# Substitutions in a minibinder against an SH2 domain of PTPN11

The target is an SH2 domain of mouse tyrosine-protein phosphatase non-receptor type 11.

Target sequence: WFHPNITGVEAENLLLTRGVDGSFLARPSKSNPGDFTLSVRRNGAVTHIKIQNTGDYYDLYGGEKFATLAELVQYYMEHHGQLKEKNGDVIELKYPL

Starting binder sequence: GPYLELYAWMAPLDLRRNRRLLKTETSPEARRILEDNIRDEERFLRENPEAVRRAAARRRARQ

Predicted complex (target, then binder):
């Protein structure tokens, strides 16, 4: 699920052509160098979620704090319903791509 | 590469979860994704046994 050399456009193409709803990946952020982005397919569209790296922890700009990227991703894969869009829709990390 | 330890930490956990999901998944596309992941994770475990052991030890120490 971790793609160190993929762009946001390439992530969308991969999720839309090789994935299903619930597919996701993590990639480096271009807008925030040193940070990461979750790209998640839901309802036939791709949502990009920023991952904060403070140097002390990782989070999703709020919520639970994690020591590593891998622990953050594992948490949200196993705790369905903890990741939501601002409109309240649940974003599920179900299938690593 | 620089991501060996990340993959070594995740692969055994992902493998167990993907196998569990595959037992009840009915979508042909989702089943293909799960099967491809399992194949890749099994290969990673065979090729990187020391990294996987180190990562498992680290995970136990953090519990």
């Amino acid at each position: 699920w971790f793609h160190p050399n993929i762009t946001g456009v390439e992530a969308e193409n991969l999720l839309l052509t090789r994935g299903v709803d619930g597919s996701f990946l993590a990639r480096p952020s271009k807008s925030n160098p040193g940070d990461f982005t979750l790209s998640v397919r839901r309802n036939g569209a791709v949502t990009h979620i920023k991952i904060q790296n403070t140097g002390d922890y990782y989070d999703l700009y709020g919520g639970e704090k994690f020591a590593t990227l891998a622990e953050l991703v594992q948490y949200y894969m196993e705790h369905h319903g903890q990741l939501k869009e601002k409109n309240g829709d649940v974003i599920e990390l179900k299938y690593p791509l | 590469g620089p991501y060996l330890e990340l993959y070594a930490w995740m692969a055994p956990l992902d493998l167990r979860r993907n196998r569990r999901l595959l037992k009840t998944e009915t979508s042909p596309e989702a089943r293909r994704i799960l099967e491809d992941n399992i194949r890749d994770e099994e290969r990673f475990l065979r090729e990187n046994p020391e990294a996987v052991r180190r990562a498992a030890a680290r995970r136990r120490a953090r519990q």

None of these binders was made or tested, and all structures and binding effects are predictions.

## Step 1: R20K and I33V

Carrying R20K and I33V, the modelled complex appears less stable than that of the incumbent, our best design so far, here the starting binder. Binder R20 forms a salt bridge with target E78, while I33 rests against target G19, V20 and L97. Both replacements keep the chemistry but shorten the reach. The variant cannot be placed reliably, so neither can be singled out.

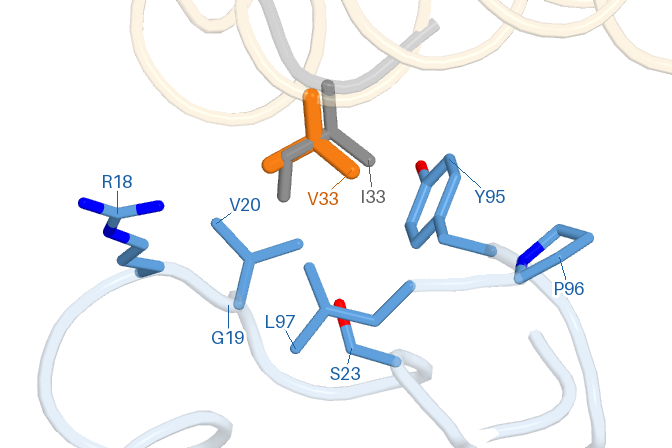
I33V near target G19, V20 and L97, with the old side chain gray, the new one orange and target residues blue. Each close-up shows one of several predicted models, with close polar atoms joined by dashes; the description keeps to bonds found in a majority of the models.

## Step 2: E29D and L34R

The E29D and L34R variant is probably a worse binder, by prediction. In the incumbent's second helix, E29 lies against target V20 and L34 against target Y95. Shortening one and charging the other could disturb this nonpolar packing, but the new binding geometry is uncertain.

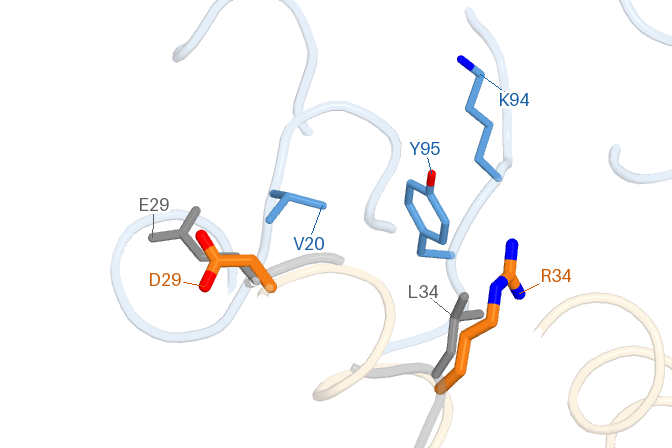
L34R and E29D with target V20, K94 and Y95.

## Step 3: I33F

Against the target, the I33F variant is predicted to perform worse than the incumbent. A broad ring replaces the branched side chain facing target G19, V20 and L97. It may fit poorly in this setting, although no dependable arrangement emerges to show how.

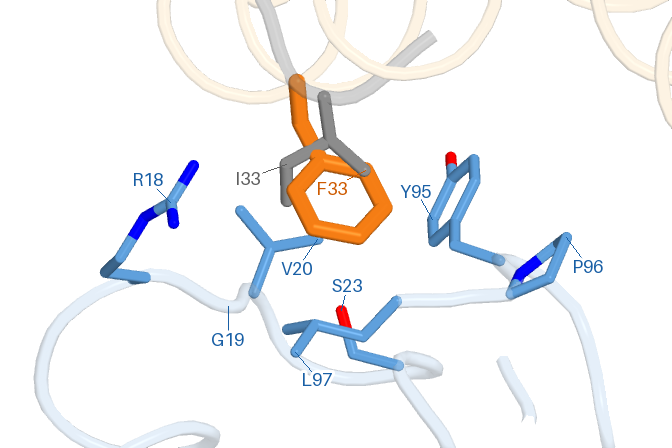
I33F with target G19, V20 and L97.

## Step 4: Y3M and I33F

If we introduce Y3M and I33F, we can expect looser binding. Y3, in the binder's first helix, contacts target F2 and P4. Trading its ring for a flexible chain does not rescue I33F, and the complex again remains unresolved.

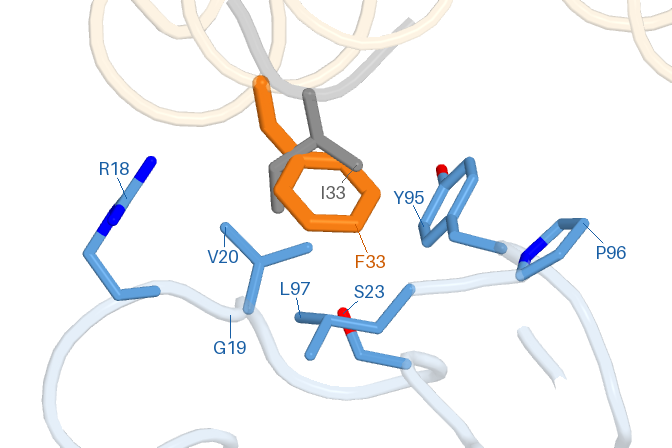
I33F near target V20, Y95 and L97.

## Step 5: Y7V and D14F

Within the binder, Y7V and D14F together increase predicted affinity. Y7 lay against target F2 and hydrogen-bonded to its backbone, whereas V7 makes no lasting contact. D14 hydrogen-bonded to target W1, whereas F14 nestles among target W1, F24, M77 and P96.

Covering this hydrophobic patch plausibly outweighs the lost polar bonds, including the salt bridges from binder R17 and R20 to target E78. The substitutions' separate effects are unknown, and both pass into the new incumbent.

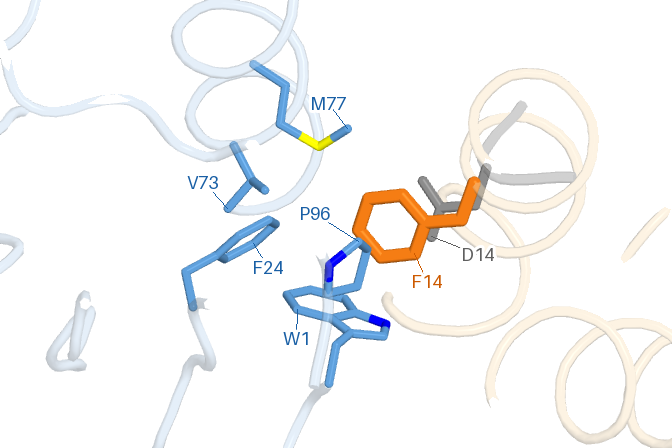
D14F with target W1, F24, M77 and P96.

## Step 6: A30M and I33F

Carrying A30M and I33F, the modelled complex appears more stable than the incumbent's. A30 reached only target Y95, while M30 also reaches V20. F33 keeps isoleucine's contacts with target G19 and V20 and adds S23, Y95 and L97.

Both are carried forward. Since I33F fared worse earlier, its value seems to depend on context, whether that is M30 one helical turn away or the substitutions from step 5.

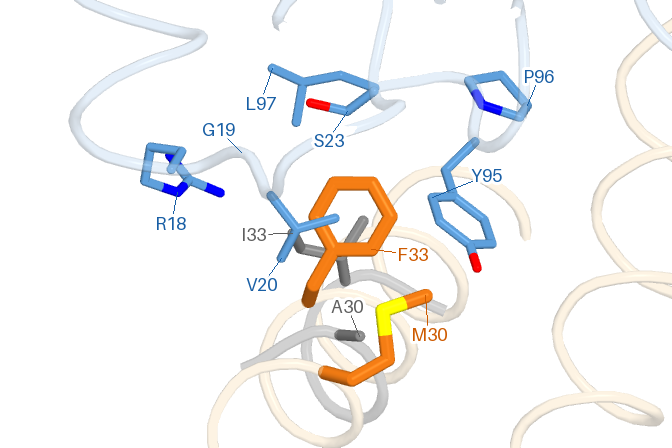
I33F and A30M with target G19, V20, S23, Y95 and L97.

## Step 7: Y3F

Y3F is computed to give a much worse binder. Removing the hydroxyl leaves the ring against target F2 and F36 but out of touch with P4 and P28. Y3 has no hydrogen bond to the target at this stage, so the contacts only partly explain so large a drop.

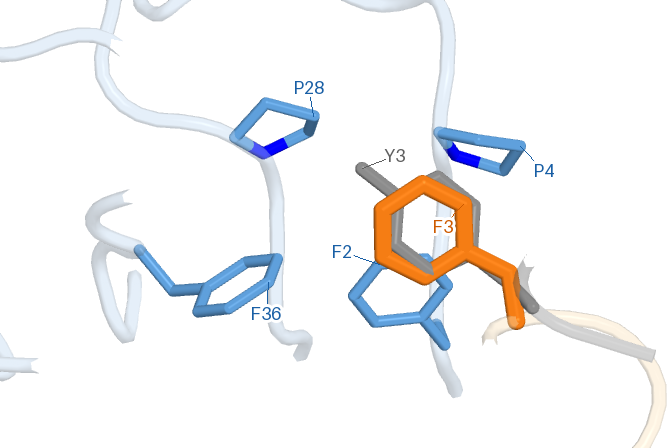
Y3F with target F2, P4, P28 and F36.

## Step 8: L21I and N37D

The L21I and N37D variant is predicted to perform far worse than the incumbent. Binder L21 leans on target Y95, and N37 grazes target P96 and L97. Altered branching or a charge beside nonpolar residues could be responsible, but the variant's placement is too uncertain to tell.

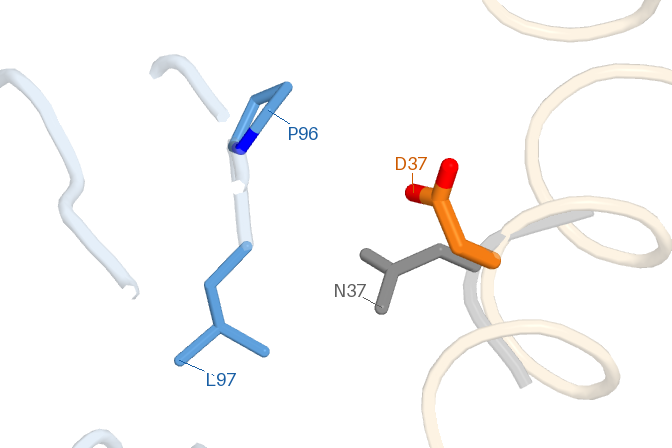
N37D near target P96 and L97, with the variant overlaid on the incumbent's pose.

## Step 9: L13I and N37D

If we introduce L13I and N37D, we can expect much looser binding. Binder L13 only brushes target Q74, and the variant has no trustworthy binding position. Its recurrence casts suspicion on D37, though isoleucine also suits a helix less well than leucine.

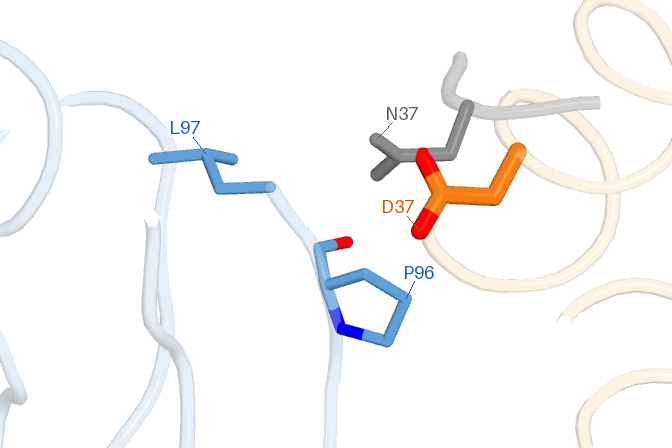
N37D with target P96 and L97.

## Step 10: V7E and L21N

Together, V7E and L21N sharply decrease predicted affinity. Binder position 7 still just skims target F2, and N21 still meets target Y95, but with a polar amide in place of a hydrocarbon. Binder E29 loses target V20, and F33 loses G19 and S23, suggesting that the second helix sits less snugly.

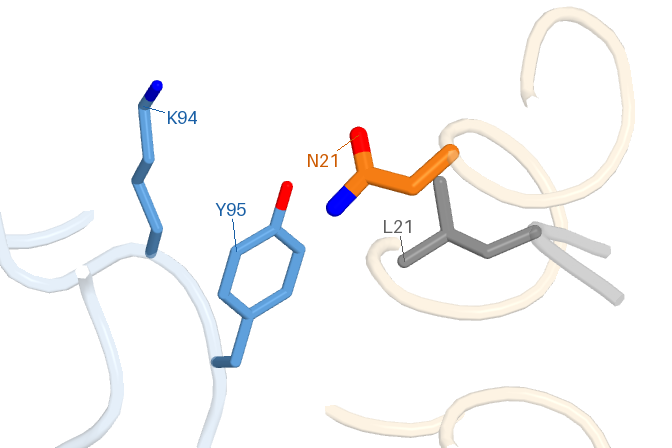
L21N with target K94 and Y95.

## Step 11: L6W

Carrying L6W, the modelled complex appears far less stable than the incumbent's. L6 fits against target W1, F2, L69 and A70. Tryptophan gives up F2 and adds A26 and V73, while binder Y3 gains hydrogen bonds to the target backbone. Extra contacts need not mean a better fit, and the bulky ring may force an unfavorable adjustment.

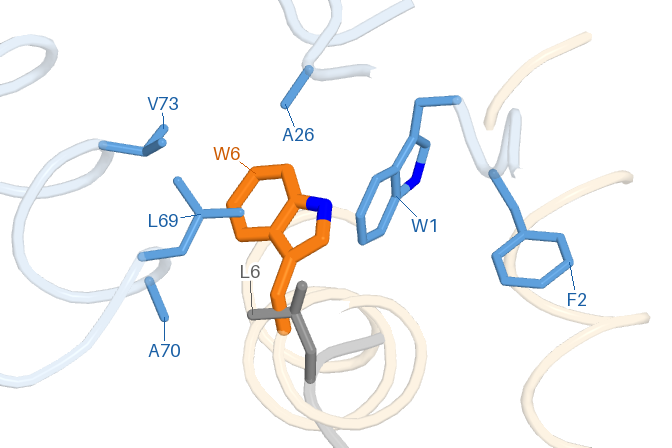
L6W with target W1, F2, A26, L69, A70 and V73.

## Step 12: F14Y and R32I

F14Y with R32I is computed to give a much worse binder. F14 sits against target W1, M77 and P96, while R32 has no persistent target partner. A hydroxyl may be costly to bury in that patch, but no reliable complex emerges, and R32I could also contribute.

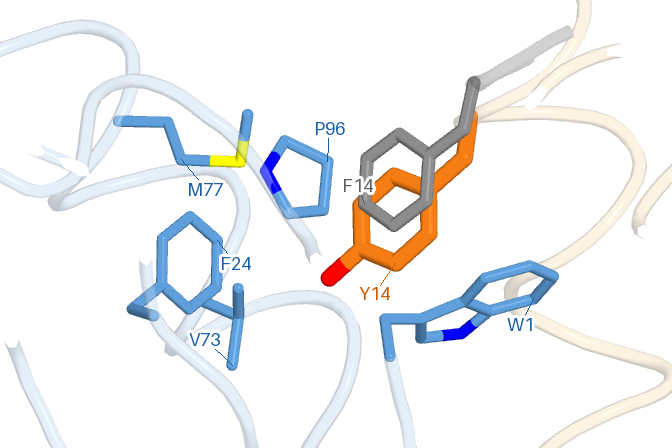
F14Y with target W1, M77 and P96.

## Step 13: L6Q

Against the target, the L6Q variant is predicted to perform better than the incumbent. Glutamine leaves leucine's partners W1 and F2, lies along target T68 and A70, and hydrogen-bonds to the backbone of L69 and A70. Backbone groups near the start of a helix often lack partners, which probably makes a slender amide useful here.

Binder Y3 also gains a hydrogen bond to target Y58, and E29 a salt bridge to target R41. This variant becomes the incumbent.

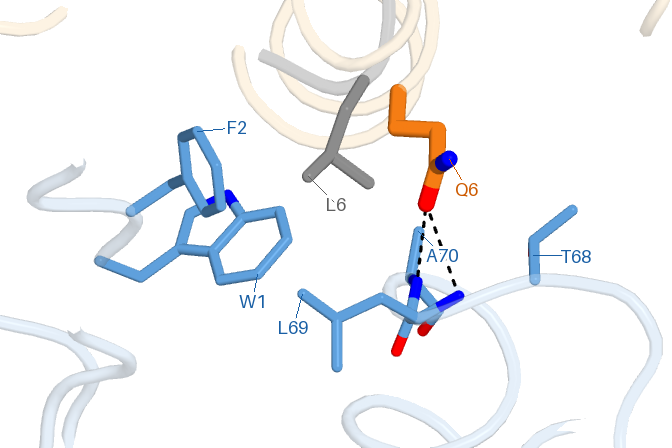
L6Q with target T68, L69 and A70.

## Step 14: R17E and L21I

If we introduce R17E and L21I, we can expect much looser binding. Binder R17 donates a hydrogen bond to the backbone of target K94, which glutamate cannot replace. I21 keeps only a glancing contact with target Y95. Either loss could matter.

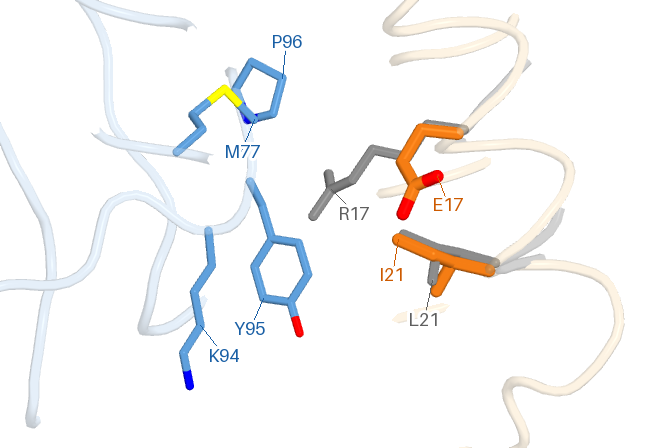
R17E and L21I with target M77, K94, Y95 and P96.

## Step 15: Q6Y

Within the binder, Q6Y greatly decreases predicted affinity. Tyrosine contacts target W1, F2 and L69 but gives up glutamine's backbone bonds. It hydrogen-bonds to target Y58, while binder Y3 loses that same partner. As with tryptophan, a large ring seems ill suited to position 6.

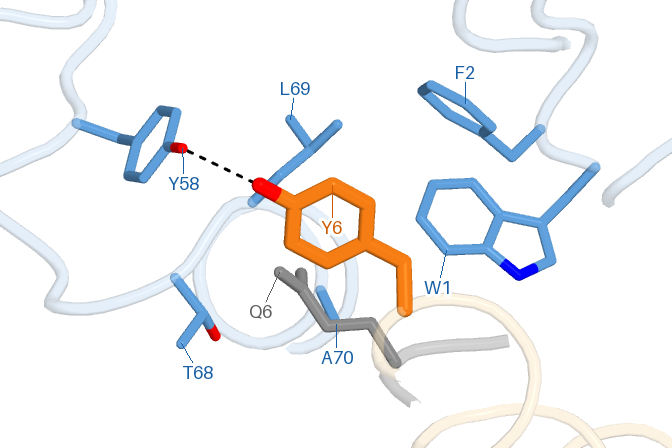
Q6Y with target W1, F2, Y58, L69 and A70.

## Step 16: M10Y

Carrying M10Y, the modelled complex appears far less stable than the incumbent's. Binder M10 lies among target W1, A70 and Q74. A rigid ring may not fit where flexible methionine does, though the variant's placement is too doubtful to confirm this.

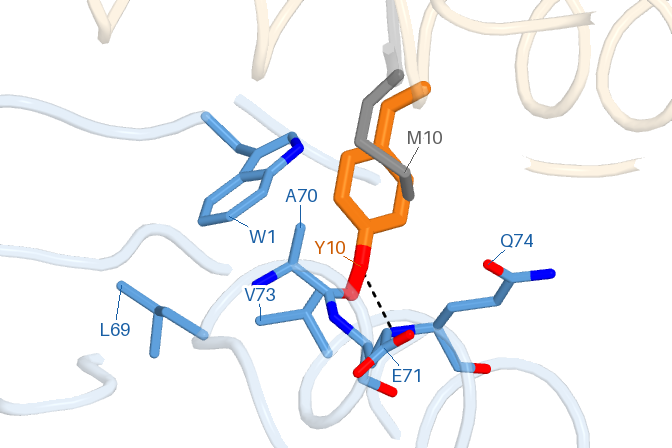
M10Y with target W1, A70 and Q74.

## Step 17: D40K

D40K is probably a neutral change, by prediction, and is not kept. Neither side chain engages the target consistently, which may explain why reversing the charge matters so little. Binder E29 loses its salt bridge to target R41 and N37 its contact with L97, so neither interaction looks essential.

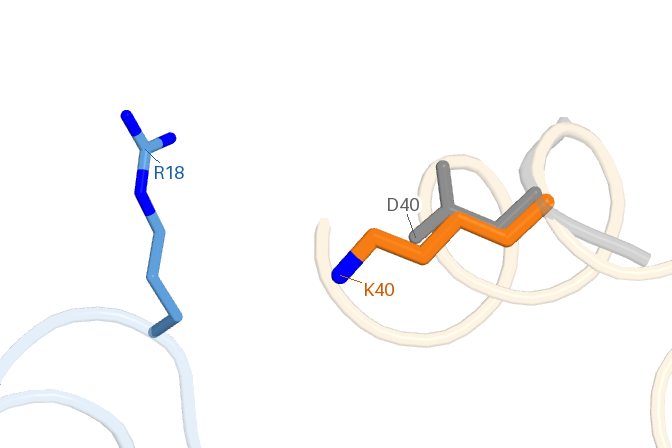
D40K with target R18.

## Step 18: L13I and F14H

The L13I and F14H variant is predicted to perform far worse than the incumbent. Binder position 13 remains marginal against target Q74, and H14 keeps phenylalanine's partners, target W1, M77 and P96. The smaller, more polar ring may cover them less favorably, although L13I could share the blame.

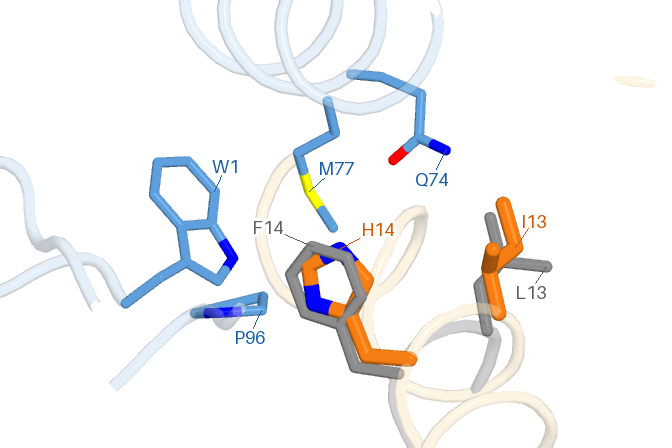
F14H and L13I with target W1, Q74, M77 and P96.

## The resulting design

The best design is that of step 13, carrying L6Q, Y7V, D14F, A30M and I33F. It is predicted to bind far better than the starting design, with a confidently modelled interface.

Final binder sequence: GPYLEQVAWMAPLFLRRNRRLLKTETSPEMRRFLEDNIRDEERFLRENPEAVRRAAARRRARQ

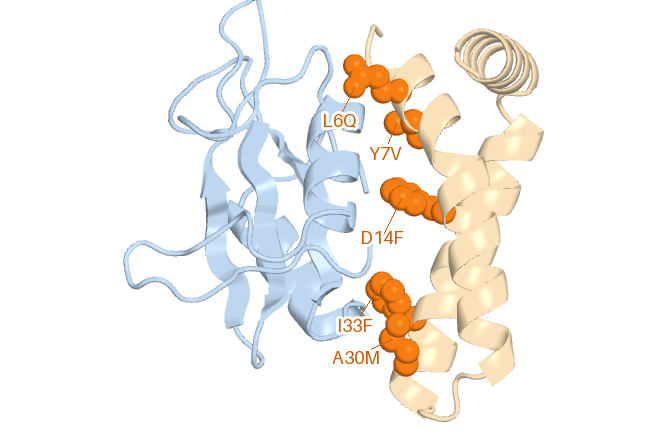
The final complex, with the target pale blue, the binder pale orange and the substituted side chains as orange spheres.

## What this target wants from a binder

The predictions favor hydrophobic coverage of two patches. In the binder's first helix, phenylalanine at position 14 covers target W1, M77 and P96, with flexible M10 alongside. From the second helix, M30 and F33 cover the area around target V20 and Y95, with L21 also meeting Y95. The F33 ring helps only in a design that already has V7, F14 and M30.

The favored polar groups have specific partners: glutamine at position 6 for the backbone of target L69 and A70, tyrosine at 3 for target Y58, and arginine at 17 for the backbone of target K94. Salt bridges to target E78 and R41 appear dispensable, and position 40 tolerates either charge.

Single substitutions argue against large rings at 6, tyrosine at 10 and removing the hydroxyl at 3. Paired substitutions argue, less conclusively, against polar rings at 14, acidic residues at 17 or 37, and replacing leucine at 13 or 21.